# Variants of a minibinder against a predicted acyltransferase

Target, a predicted acyltransferase: MSVFKSKKGSTKIDSLIGQGTTVRGDISFSGGLRIDGTVIGRVSASDPKSGTLVISEKARIEGSVQCSHLIHNGEIIGPIEVAQYVELQTKARIKGDLSYKTLEMHAGAMIQGKLLHLSNGKQEEIDPASVATVEE

Starting minibinder: SNDDFKKAARIVLLEDYGSDNYKISEPSAPVSRVIIDDSVGPDELTSKNVTFKNEDGEEVTINTIFGPSGDDVLFIHNYDGIFYILEAEKL

Folding the sequences together gives this model.
């Protein structure tokens, strides 16, 4: 039985927080982190341009999330900042604002808050669309 | 129902845009998935529950995702596990 549910190993998981685990505090991770349990605190990638966070349907995060790629099917309460790609699966629940560059929502996913599209994808040197409109 | 989705859109137009002077399309066929990226879609969407009484006097709650799409307002209604998409064109 495939761990990756026929995703052909597209998501590599380096760390796992199991369903019976509750973390009270902040988590800093690199690479791929899968959360099946509960986190009360901030979950952030040490490099927000490269970290992938996978949140399963029984997982709950109360606090904030910051990463590059998010695959979410559980519950998050708090602000979510994702630099590149968010997939919200059918059982996903979010209370808070979500920042993203590309958002894929599956029907059944529910959000209460704002969906804030990142127009420039966090360009560090040049932000031509936003800079061109703001300079005046 | 289609009437319910249109009514939810009108409530949002009044509450969040200050006017319902819009031509509201028929809702789409059921949709299971929506993708929003740099090349299409609004810069900011709001998702909130819209609650109202329908024509039959029943209280209905629809999770409504909405935001500007060019001169129009895009609505993605999320109801009973299905997306229904419609647009409102300002008159």

All structures and outcomes described here were predicted by computation, and none was tested experimentally.

## Binder strands near target residues 105–115

In the binder's I65→K mutant, predicted recognition of the target was far poorer. I65, on strand 4, had rested against target M105, whereas with lysine the complex could not be modelled reliably. Placing a charge against the nonpolar methionine was probably costly. The starting design remained the running best.

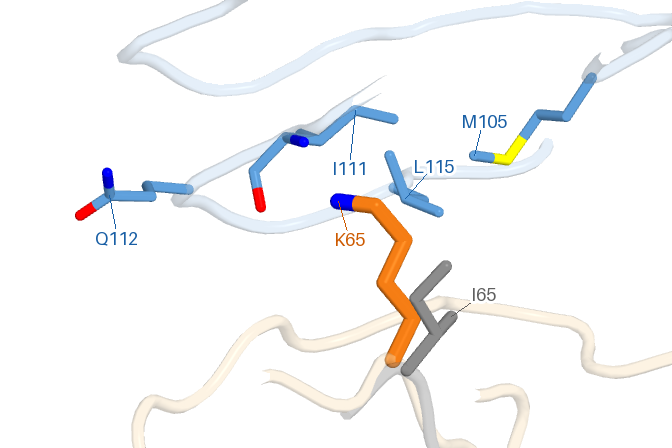
I65→K laid onto the earlier pose, with the old side chain in gray, the new one in orange and target M105, I111, Q112 and L115 in blue. In every panel, a dashed line is a polar contact in that particular model; the text follows the consensus of the predictions, so the two can differ.

Under N78→V, on binder strand 5, computed affinity went down, and the change was dropped. The asparagine had hydrogen-bonded to the backbone of target A109, which valine only grazed. Valine's side chain cannot form such a bond, and a new contact between binder V34 and target M105 apparently did not compensate.

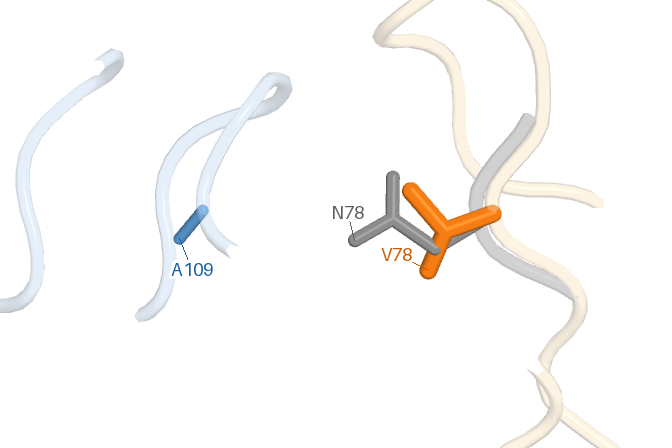
N78→V beside target A109, with the old binder laid onto the new pose.

Predicted binding under S47→A, on binder strand 3, was improved. Alanine gave up serine's hydrogen bond to the backbone of target I111 but still packed against that residue and kept the backbone bond to target G113. Binder I65 also gained contact with target L115, suggesting that a small nonpolar group let this hydrophobic patch fit together better. This mutant became the running best.

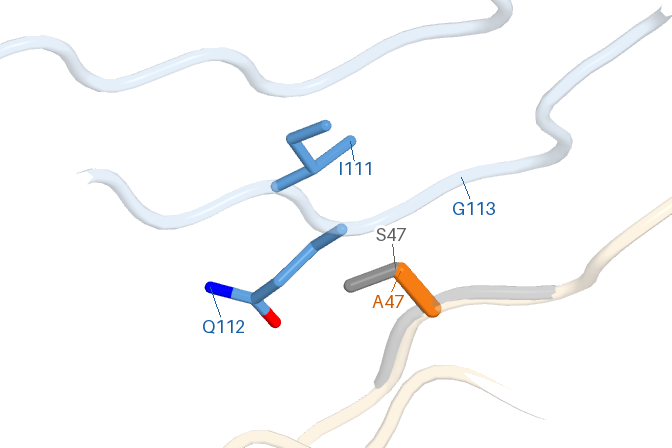
S47→A with target I111, Q112 and G113, the old binder overlaid on the new pose.

Carrying I82→K, on strand 6, the binder formed a modelled interaction stronger than that of the running best, and the change was carried forward. Both residues made only marginal contact with target A107, so the contacts did not explain the gain. Replacing a hydrophobic side chain that found little to pack against on the target may have helped.

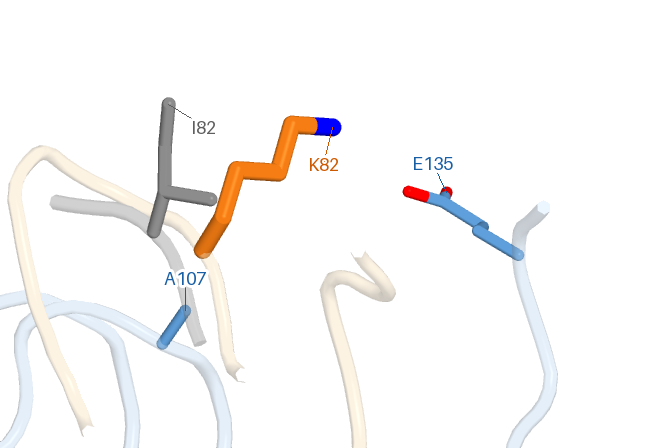
I82→K with target A107 and E135.

## Binder strand 2 and the loops

In the V34→R mutant, on binder strand 2, predicted recognition was poorer, so valine stayed. Arginine preserved the backbone hydrogen bond with target M105 and added contact with target V131. No lost contact accounted for the result, although β-branched valine may support the paired strand better than a long, charged residue.

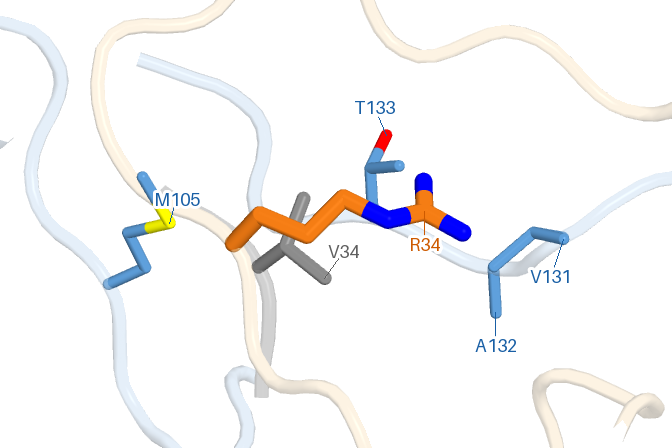
V34→R with target M105, V131, A132 and T133.

Under P68→A, in a binder loop, computed affinity held about steady, and the change was not kept. Neither residue engaged the target consistently. Elsewhere, binder S39 gained a hydrogen bond to the backbone of target S130 and binder D72 met target I126, without evident benefit.

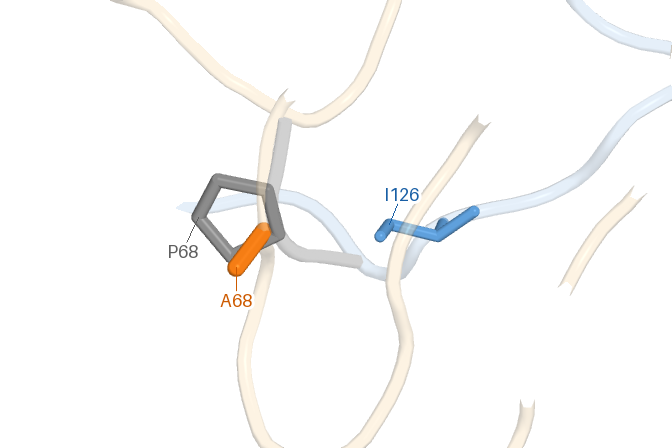
P68→A with target I126.

Predicted binding under I35→V, on binder strand 2, was essentially preserved. Both β-branched side chains lay against target E104, suggesting that isoleucine's extra carbon contributed little. The running best retained I35.

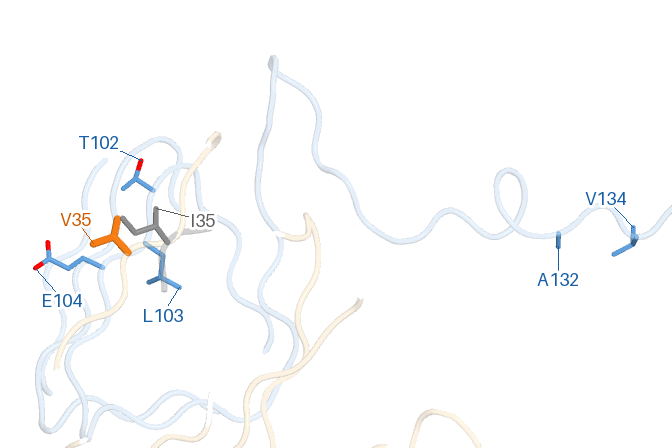
I35→V with target T102, L103, E104, A132 and V134.

Carrying the loop change P42→A, the binder was predicted to interact more strongly than the running best did. Proline had brushed target H117 and I126, and alanine brushed only H117, so the contacts offered no explanation. Removing the rigid ring may have eased the backbone pairing of neighbouring binder D43 with target H117. The change joined S47→A/I82→K in the running best.

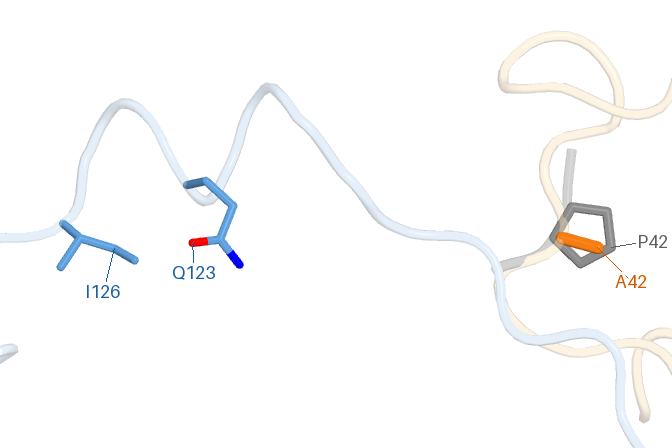
P42→A with target Q123 and I126.

In the A29→E mutant, modelled recognition was largely intact. This binder loop position had no persistent target contact with either residue, so the added charge presumably had no partner there. The change was not carried forward.

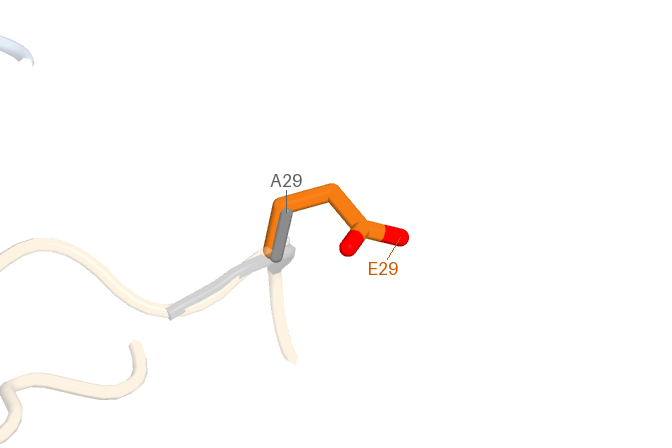
A29→E, with the old binder laid onto the new pose and no target residue near enough to draw.

Under S69→I, expected affinity stayed roughly level, and serine was retained. In this binder loop, serine had made no lasting target contact, whereas isoleucine reached target P128. That nonpolar contact lay outside the main site and seemed to add little.

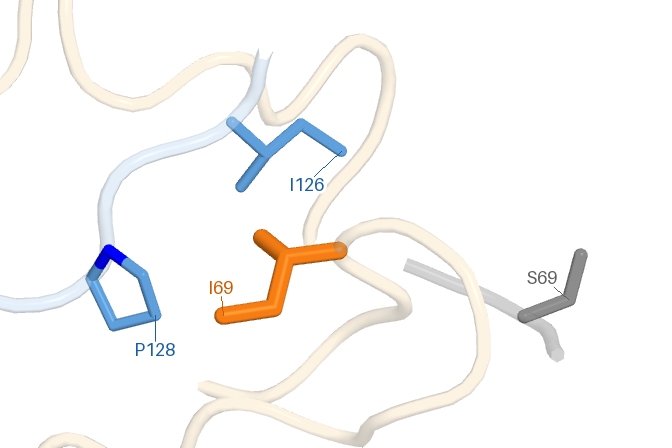
S69→I with target I126 and P128, the old binder overlaid on the new pose.

## Along the paired strands

Predicted binding under A47→Q, on binder strand 3, was impaired, and alanine stayed. Glutamine still packed against target I111, bonded to its backbone and reached target M110, but the backbone bond to target G113 disappeared. Binder N63 also lost its hydrogen bond to target I111, and binder I65 its contact with target L115. The longer side chain appeared to make its contacts at the expense of its neighbours.

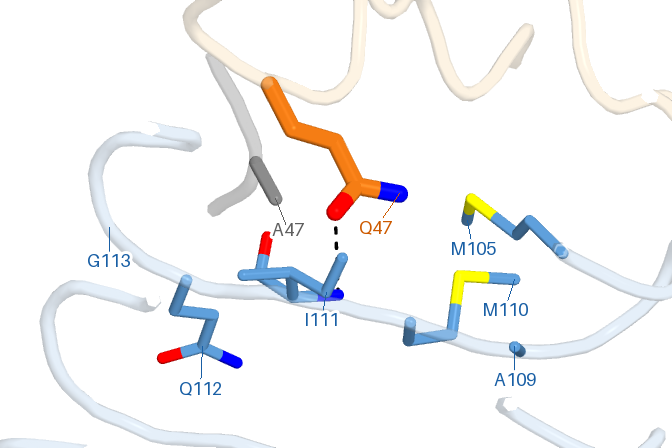
A47→Q with target M105, A109, M110, I111, Q112 and G113.

Carrying A47→I, the binder formed a modelled interaction weaker than that of the running best, which again kept alanine. Isoleucine contacted target L115 as well as I111, but the pose shifted and the backbone bond to target G113 was lost. Binder N63 and I65 lost the same contacts as with glutamine. Because polar and nonpolar replacements caused similar losses, bulk was the likely problem.

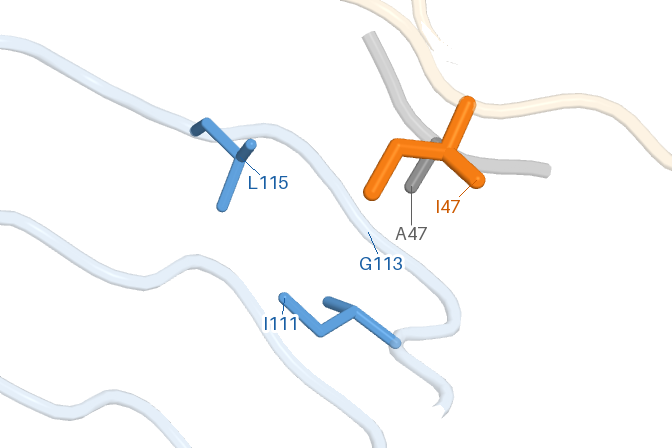
A47→I with target I111, G113 and L115.

In the D37→S mutant, in the loop after binder strand 2, predicted recognition was poorer, and the change was dropped. Serine maintained contact with target T102 and gained a hydrogen bond through its backbone to target H117. The pose moved, with binder V31 meeting target T133 and binder R33 pairing and packing with target V134. These gains did not explain the decline, but the altered pose may have been less favorable overall.

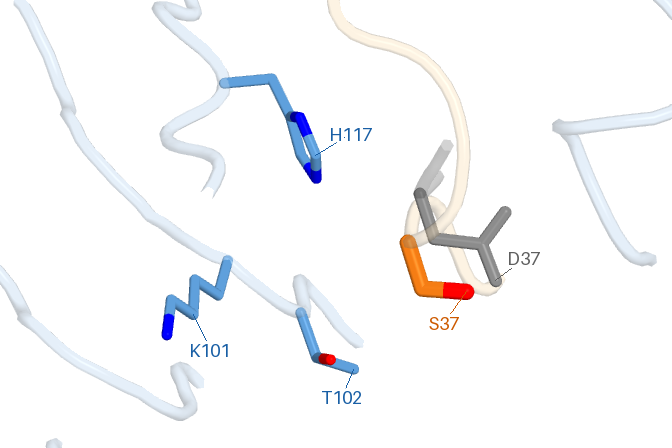
D37→S with target K101, T102 and H117, the old binder laid onto the new pose.

Under I36→Y, on binder strand 2, computed affinity fell, so isoleucine stayed. Tyrosine kept the packing against target Y100 and L103 and the backbone bond to L103, and also reached target M105. However, the binder shifted, parting its D37 from target T102 and its I65 from target L115. The aromatic ring was probably too large for this hydrophobic site.

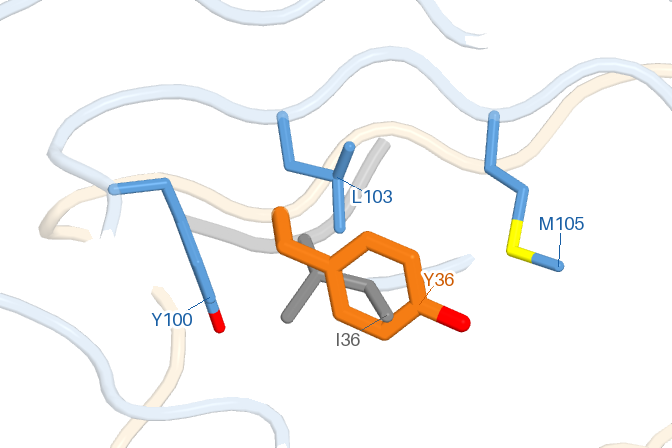
I36→Y with target Y100, L103 and M105, the old binder overlaid on the new pose.

## Around the target's A107–A109 loop

Predicted binding under K82→E, on binder strand 6, was about the same, and lysine was retained. Glutamate, like lysine, only skimmed target A107. Tolerance of a charge reversal suggested that the earlier gain at this position had not depended on positive charge.

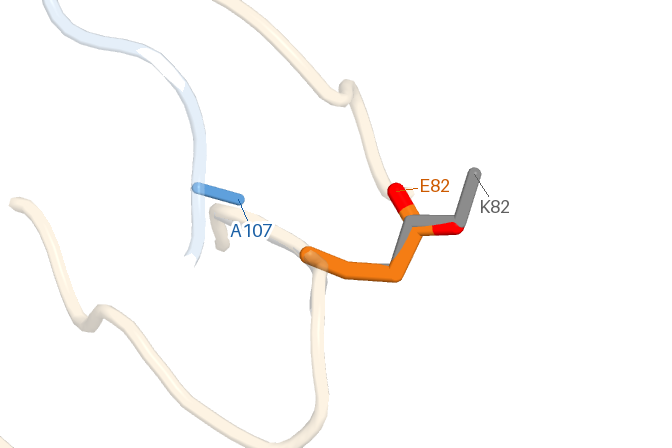
K82→E beside target A107, with the old binder laid onto the new pose.

Carrying N63→Y, on strand 4, the binder was predicted to interact more weakly than the running best, and the change was set aside. Tyrosine retained asparagine's contact with target M110 and a hydrogen bond to the backbone of target I111, while adding packing against target M105 and I111. The contacts left the decline unexplained, though fitting in the large ring may have introduced strain.

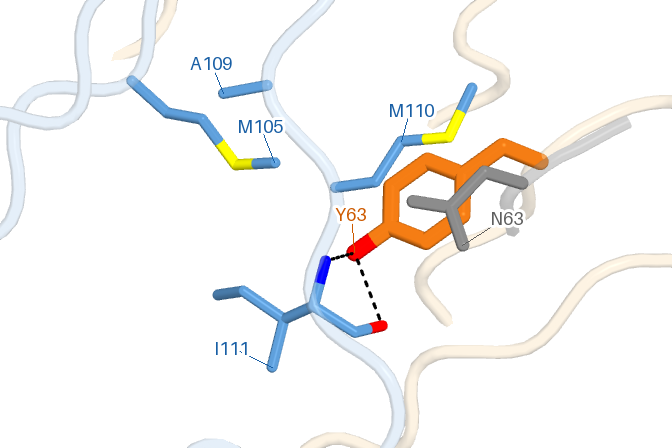
N63→Y with target M105, A109, M110 and I111.

In the binder's K82→S mutant, computed recognition was essentially intact, and the running best was unchanged. Serine made the same glancing contact with target A107 as lysine. With lysine, glutamate and serine faring alike, the position seemed to prefer polar residues to isoleucine regardless of charge or length.

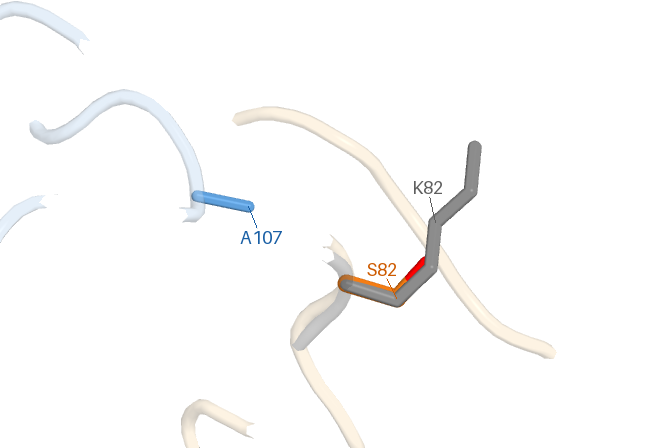
K82→S beside target A107, with the old binder overlaid on the new pose.

## The interface as a whole

The best design overall carried P42→A/S47→A/I82→K and was predicted to bind far better than the starting design.

Its sequence: SNDDFKKAARIVLLEDYGSDNYKISEPSAPVSRVIIDDSVGADELTAKNVTFKNEDGEEVTINTIFGPSGDDVLFIHNYDGKFYILEAEKL

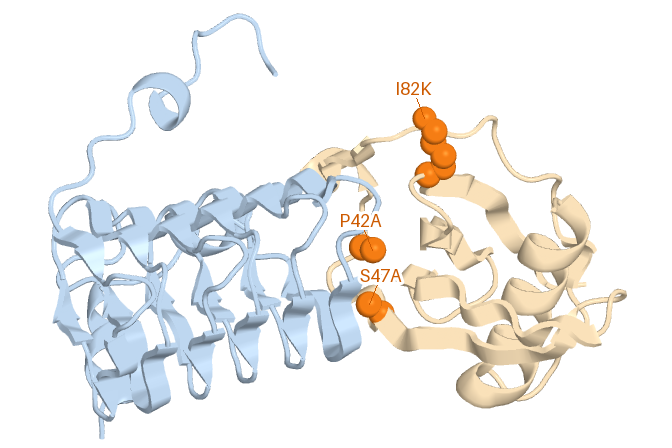
The final complex, with the target in pale blue, the binder in pale orange and the side chains changed by P42→A/S47→A/I82→K as orange spheres.

In the confidently modelled final interface, backbone hydrogen bonds joined binder S32, V34 and I36 to target A107, M105 and L103, and binder D43, L45 and A47 to target H117, L115 and G113. Binder I36, L45, A47, I65 and F83 covered the hydrophobic target residues Y100, L103, M105, I111 and L115. Binder N63 and N78 bonded to the target backbone, and binder D38 to target H117. Salt bridges linked binder R33 and E44 to target E104 and K114, although no mutant probed them.

The predictions favored side chains that left this strand pairing undisturbed: on the binder, alanine at 47, β-branched aliphatic residues at 34, 35, 36 and 65, asparagine at 63 and 78, and aspartate at 37. At the margins they favored alanine over proline at 42 and a polar residue at 82, and were indifferent to the changes tried at 29, 68 and 69. They argued most strongly against lysine at 65, and also against bulkier residues at 34, 36, 47 and 63, even when these reached more of the target.